The target is a carrier domain-containing protein from Burkholderiaceae, and the sequence used here may be a single domain of it. The binding site spans parts of several helices and their adjoining loops. The binder is a nanobody (VHH) of 119 residues.

Target sequence: MRQEIRDIINRAIDSQETLLPAAVDRSAGDATPIFGEGAPFDSMGLVSLIVQIEEMVESETGTAITLVSEKAMSAHRSPFATISSLGEFIESLLLEDARV

Starting nanobody: EVQLVESGGGLVQPGGSLRLSCAASGRTEGISRAGWFRQAPGQEREFVALIIVSYGSTDYSDSAKGRFTISRDNAKNTVYLQMNSLKPEDTGVYFCAARGFDGGTYTYWGQGTQVTVSS

Backbone model:
């Protein structure tokens, strides 16, 4: 996973932490849970986080990505489970259709 | 407002290597991604490789994977294509291309550099 993508995810988490009961424990690094059992974000928090990530990615790369899509919903493994899975999904969308 | 100049093309035997350079000048801070395309005589221009400037993420065509590497030197505003294990089918004119942050397609193009792979 690219460091710049890791940084975007962590900066988005930083901005959302004021809405959470506690700071997100990121000691697991890229394996840090985001959404799901025992994870810090509920459904509403996740939506806020991904909207912010979409905006940051577009501003920094000129590429509009959509994290909540049929592709995300049809995946065998949720892309929103950890920093790692989210980062890999972001990069895959970013490179999609970049060839034209 | 952005100018791209390719260099490094030439004649090489099959199995050889070449490194192409693409020097960017002008308002280069407005470039969001850069890439290499190639065109053989009588063929449509085809994608070879790209790099997303801010993130350094790269992608390759199926024919380039494992043999070619795109990279960028931020200090020099220069994009490189290292081409290894060259084959006769790699012959063509190689173009550097770039686009801004406004979406759409590649709008800045170099003049091209000839790569010929022949025994």
């Amino acid at each position: 996973m690219r460091q710049e993508i890791r940084d975007i995810i962590n900066r988005a988490i930083d901005s959302q932490e004021t809405l959470l009961p506690a700071a997100v424990d990121r000691s697991a690094g890229d394996a840090t849970p985001i959404f799901g059992e025992g994870a810090p974000f509920d459904s509403m928090g996740l939506v806020s986080l991904i909207v912010q990530i979409e905006e940051m990615v577009e501003s920094e790369t000129g590429t509009a990505i959509t994290l909540v899509s049929e592709k995300a919903m049809s995946a065998h493994r949720s892309p929103f489970a950890t920093i790692s899975s989210l980062g890999e999904f972001i990069e895959s969308l970013l490179l999609e259709d970049a060839r034209v | 407002e952005v100018q791209l100049v390719e260099s490094g093309g030439g004649l090489v035997q099959p199995g050889g290597s070449l490194r192409l350079s693409c020097a960017a000048s002008g308002r280069t801070e407005g470039i969001s991604r850069a890439g290499w395309f190639r065109q053989a005589p009588g063929q449509e221009r085809e994608f070879v490789a790209l790099i997303i400037v801010s993130y350094g993420s790269t992608d390759y065509s199926d024919s380039a994977k494992g043999r070619f590497t795109i990279s960028r030197d931020n200090a020099k505003n220069t994009v490189y294509l290292q081409m290894n294990s060259l084959k006769p089918e790699d012959t063509g004119v190689y173009f550097c291309a770039a686009r801004g942050f406004d979406g759409g397609t590649y709008t800045y193009w170099g003049q091209g550099t000839q790569v010929t792979v022949s025994s």

Residues are numbered sequentially along each chain, not by an antibody scheme. All structures and outcomes are computed predictions, with no experiment behind them. Each mutant is made from, and compared with, the best design so far, called the template. Substitutions are always in the binder.

## Mutant 1: S32K and S54D

In CDR1, S32 grazes target T61, while S54 in CDR2 hydrogen-bonds to the backbone of target E60. Benchmarked against the template, the mutant ranks lower for predicted binding. No reliable pose emerges. An aspartate near E60 may be repelled, but the lysine could also be responsible.

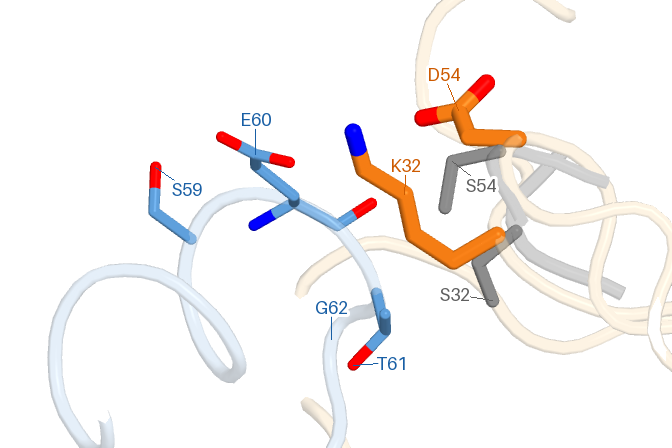
S32K and S54D beside target S59 to G62, with old side chains gray, new ones orange and target residues blue. Dashes in these pictures mark polar contacts in a single prediction; a bond that most other predictions lack is treated as absent in the text.

## Mutant 2: Y55Q

Y55 in CDR2 lies against target E4, I5, I8, E60, T61 and L94. It hydrogen-bonds to E60 and, through its backbone, to target R2. The glutamine mutant is predicted to perform worse than the template. Its placement is uncertain, perhaps because a polar amide poorly covers the hydrophobic I5, I8 and L94.

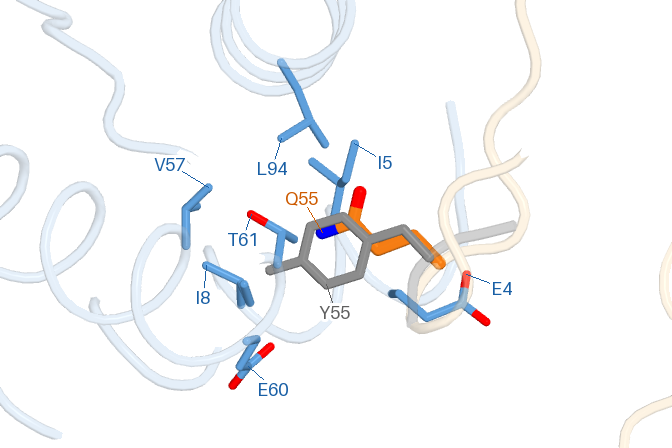
Y55Q laid onto the template's pose, near target E4, I5, I8, E60, T61 and L94.

## Mutant 3: S32A

This substitution removes the hydroxyl from S32, which only brushes target T61. It is predicted to leave binding about the same. Alanine makes the same marginal contact, so the hydroxyl seems to contribute little here. The starting design remains the template.

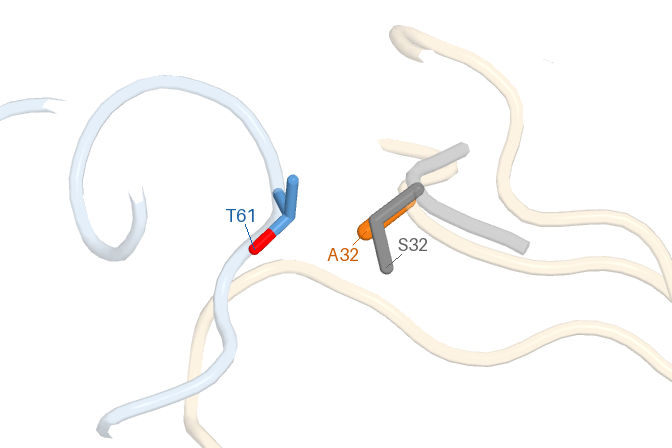
S32A next to target T61.

## Mutant 4: Y55H and R99N

Y55 covers the patch around target I5, and the binder's R99, in CDR3, hydrogen-bonds to the backbone of target G62. All told, this mutant is expected to bind more weakly. The model cannot place it with confidence. Histidine may be too polar for the patch, or asparagine too short to reach G62.

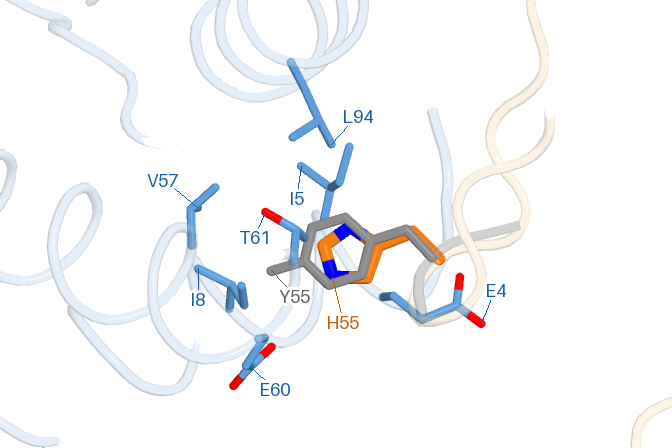
Y55H laid onto the template's pose, near target E4, I5, I8, E60, T61 and L94.

## Mutant 5: Y55V

Valine replaces the tyrosine that stretches from target E4 and I5 to E60 and L94. Introduced into this binder, it improves predicted binding, and the mutant becomes the template. V55 touches only target E4 and I5. Contacts are lost, so their extent cannot explain the gain. A compact, nonpolar side chain may let the loop sit more comfortably.

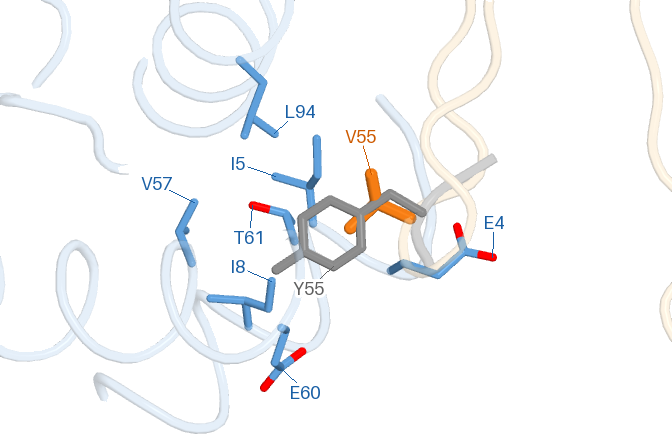
Y55V among target E4, I5, I8, E60, T61 and L94.

## Mutant 6: R33I and F101R

R33 in CDR1 hydrogen-bonds to target T63 and the backbone of A98, while F101 in CDR3 rests on target T61 and G62. The mutant ranks above the template for predicted binding, and both substitutions are kept.

I33 retains nonpolar contact with target A98. R101 hydrogen-bonds to the backbone of target S59 and E60, at a helix end where exposed carbonyls suit a positive donor. Elsewhere, binder I52 reaches target A98 and binder R99 gains a salt bridge to target D97, while contacts with target V100 are lost. Neither substitution can be credited alone.

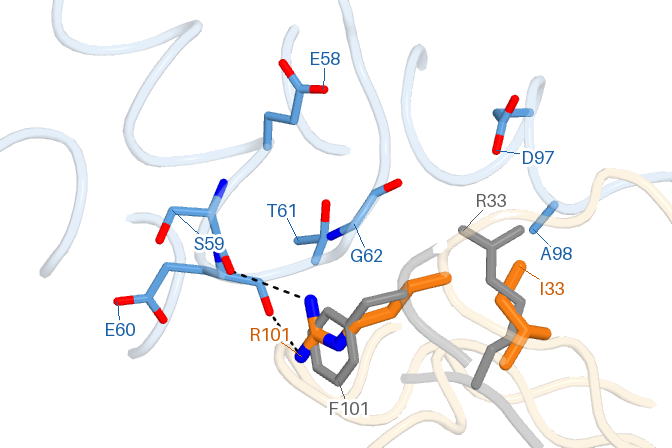
F101R and R33I with target E58 to G62, D97 and A98.

## Mutant 7: S57N

S57 in CDR2 hydrogen-bonds to target E91 and fits against E91 and L95. The asparagine mutant is predicted to perform far worse than the template. It has no dependable pose. Asparagine can also donate hydrogen bonds, so the likely problem is its greater size or different geometry in a tight space.

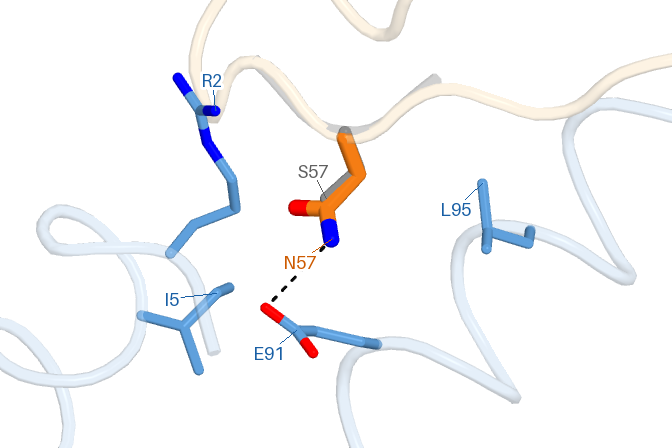
S57N near target R2, I5, E91 and L95.

## Mutant 8: S54A and G104K

S54 hydrogen-bonds to the backbone of target E60, and G104 in CDR3 makes no steady contact. Together the substitutions are predicted to strengthen binding, and both are carried forward. A54 settles against target T61, while K104 just skims target V100. The methyl contact may help, as may a positive charge near an acidic surface, but the effects cannot be separated.

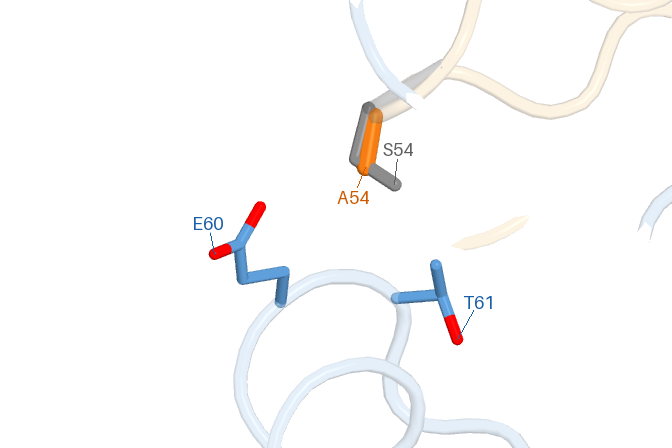
S54A beside target E60 and T61.

## Mutant 9: D102G

D102 in CDR3 has no lasting contact with the target. The glycine mutant is expected to bind more strongly and becomes the template. G102 forms a backbone-to-backbone hydrogen bond with target G62. Glycine probably lets the loop adopt the necessary shape, and it also removes a negative charge near an acidic region.

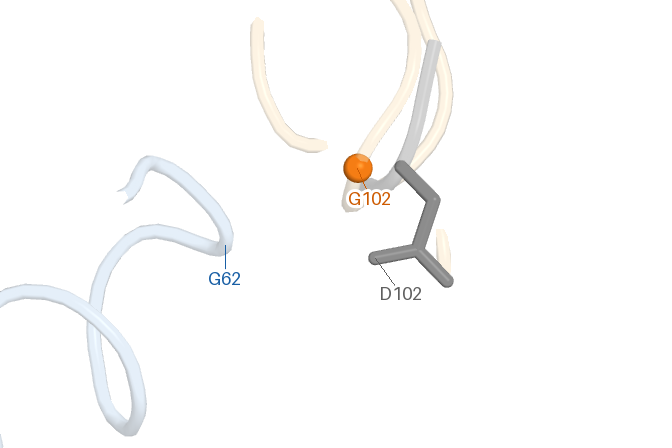
D102G beside target G62.

## Mutant 10: R101L

In the template, R101 lies on target G62 and hydrogen-bonds to the backbone of target E58 and S59. Leucine at this position impairs predicted binding. It scarcely reaches target T61 and G62, and the neighboring G102 loses its backbone bond. The arginine appears both to cap the helix and to hold CDR3 in place.

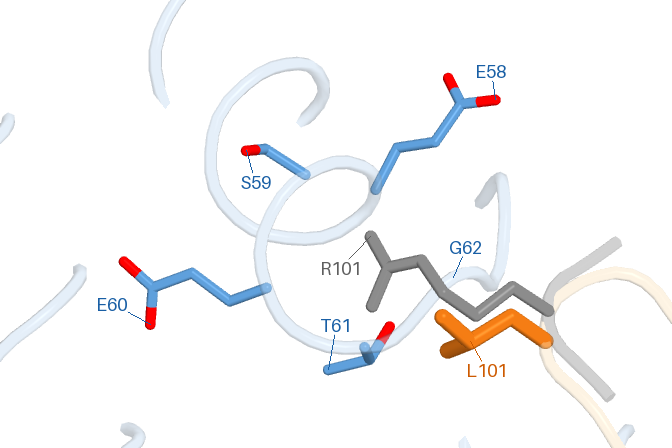
R101L near target E58 to G62.

## Mutant 11: I52Y and D59E

In CDR2, I52 nestles against target L94, L95 and A98, and D59 forms a salt bridge with target R99. The mutant ranks far below the template for predicted binding, with no trustworthy pose. Tyrosine may crowd the hydrophobic patch, or the longer glutamate may misalign the salt bridge.

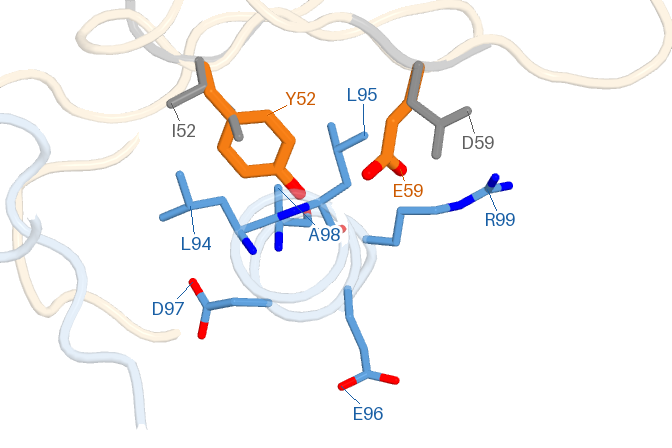
I52Y and D59E laid onto the template's pose, near target L94 to R99.

## Mutant 12: A54S and R101V

A54 touches target T61, and R101 bonds to the helix end at target E58 and S59. This mutant is predicted to perform far worse than the template. S54 regains its hydrogen bond to the backbone of target E60, but V101 makes only faint contact with target G62. Losing the arginine probably contributes, as with leucine, though the serine may share the cost.

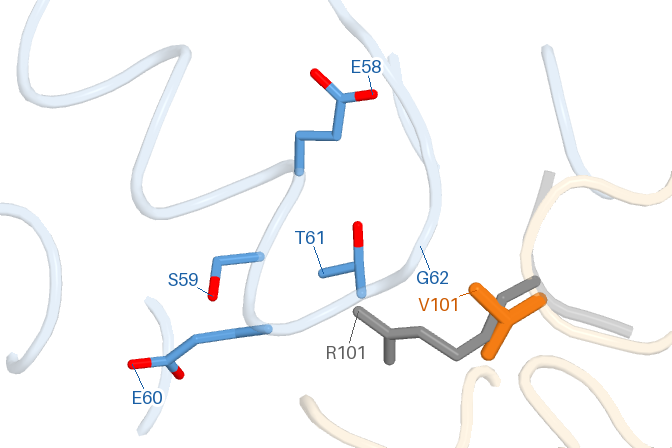
R101V near target E58 to G62.

## Mutant 13: A34V and L50F

A34 in CDR1 makes no steady target contact, while L50 in CDR2 meets target A98 and R99. The pair is predicted to strengthen binding and enters the template. F50 extends the contact to target L95, and binder S32 gains a hydrogen bond to the backbone of target T61. The ring plausibly covers the helix face better. V34 stays out of contact, but an indirect effect remains possible.

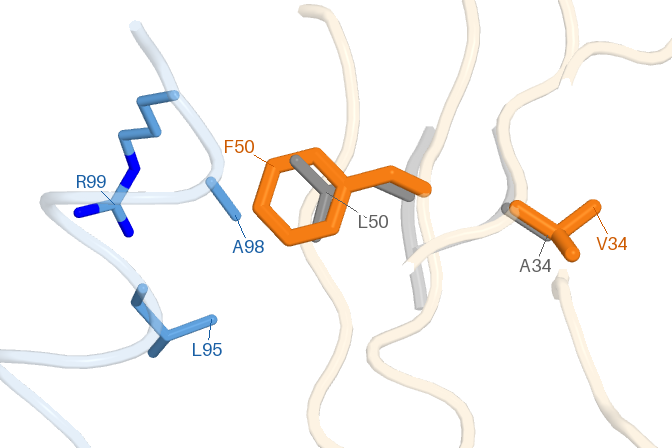
L50F and A34V with target L95, A98 and R99.

## Mutant 14: V55E

V55 rests on target E4 and I5, with its backbone hydrogen-bonded to target R2. The glutamate mutant is expected to bind far more weakly. No convincing pose is found. A carboxylate here would probably face both hydrophobic residues and repulsion from target E4.

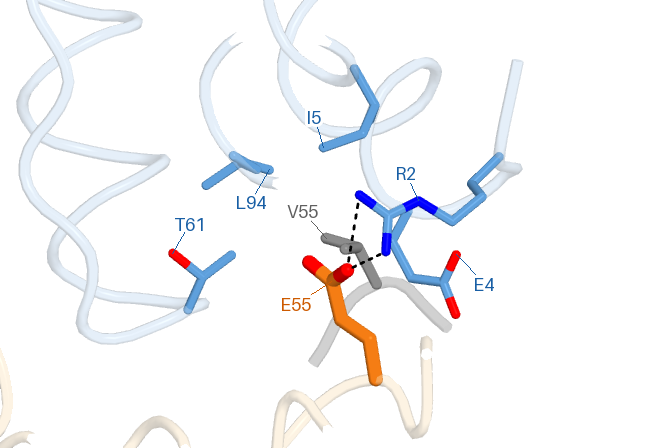
V55E near target R2, E4, I5, T61 and L94.

## Mutant 15: V55L

Leucine adds a carbon to the side chain resting on target E4 and I5. This change impairs predicted binding. L55 keeps valine's contacts and reaches target T61, but binder S32 loses its bond to T61 and binder S57 leaves target L95. The extra length seems to nudge the binder out of position.

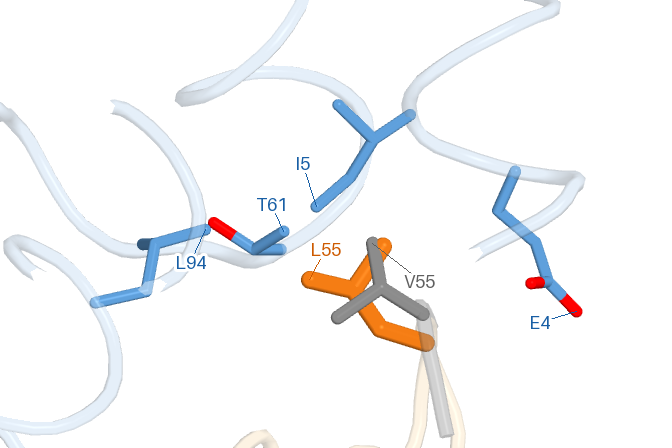
V55L among target E4, I5, T61 and L94.

## Mutant 16: I52Y and V55F

I52 sits on target L94, L95 and A98, and V55 on target E4 and I5. The mutant ranks far below the template for predicted binding.

Y52 hydrogen-bonds to target T63 and the backbone of L94 but leaves L95, and F55 covers much the same surface as the original tyrosine. Meanwhile, binder S32 and A54 lose their contacts with target T61. Either ring, or both, may displace the loops enough to outweigh the added contacts.

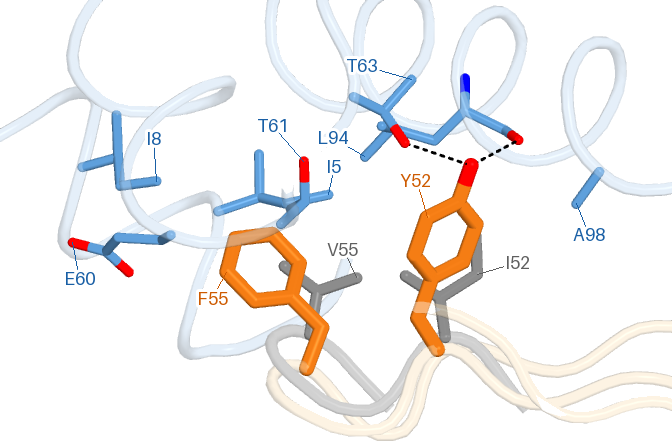
V55F and I52Y with target I5, I8, E60, T61, T63, L94 and A98.

## What the predictions favor

The best design is mutant 13, which carries R33I, A34V, L50F, S54A, Y55V, F101R, D102G and G104K. Its modelled interface is confident, and its predicted binding is far better than that of the starting nanobody.

Final sequence: EVQLVESGGGLVQPGGSLRLSCAASGRTEGISIVGWFRQAPGQEREFVAFIIVAVGSTDYSDSAKGRFTISRDNAKNTVYLQMNSLKPEDTGVYFCAARGRGGKTYTYWGQGTQVTVSS

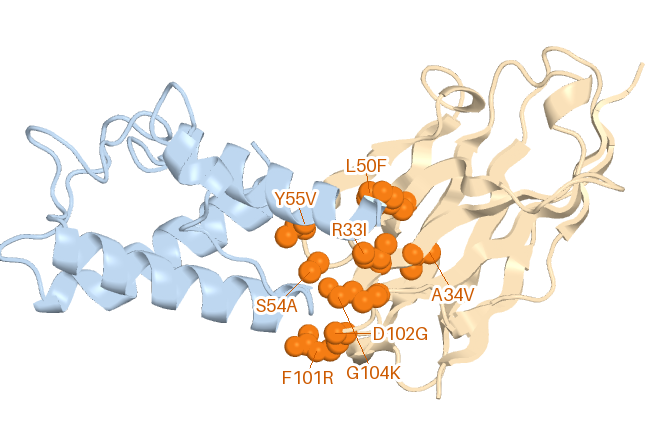
The final complex, with the target pale blue, the binder pale orange and side chains that differ from the start as orange spheres.

The predictions favor a hydrophobic center, with binder I33, F50 and I52 covering the target helix at L94, L95 and A98. Beside it, CDR2 does best with small side chains: valine at 55 against target E4 and I5, serine at 57 against target E91 and, less certainly, alanine at 54 against target T61.

In CDR3, they favor arginine at 101 to bond with the backbone of target E58 and S59, and glycine at 102 to pair with target G62. Complementary charges line the edge of the final model, where binder R99 and K104 meet target D97, binder R72 meets target E4, and binder D59 meets target R99. None of these salt bridges is tested in isolation.

The changes to avoid are polar, acidic or larger side chains at 55, asparagine at 57 and aliphatic residues at 101. Tyrosine at 52 is also suspect, though it appears only in double mutants. On this target, a close fit is predicted to matter more than additional contacts.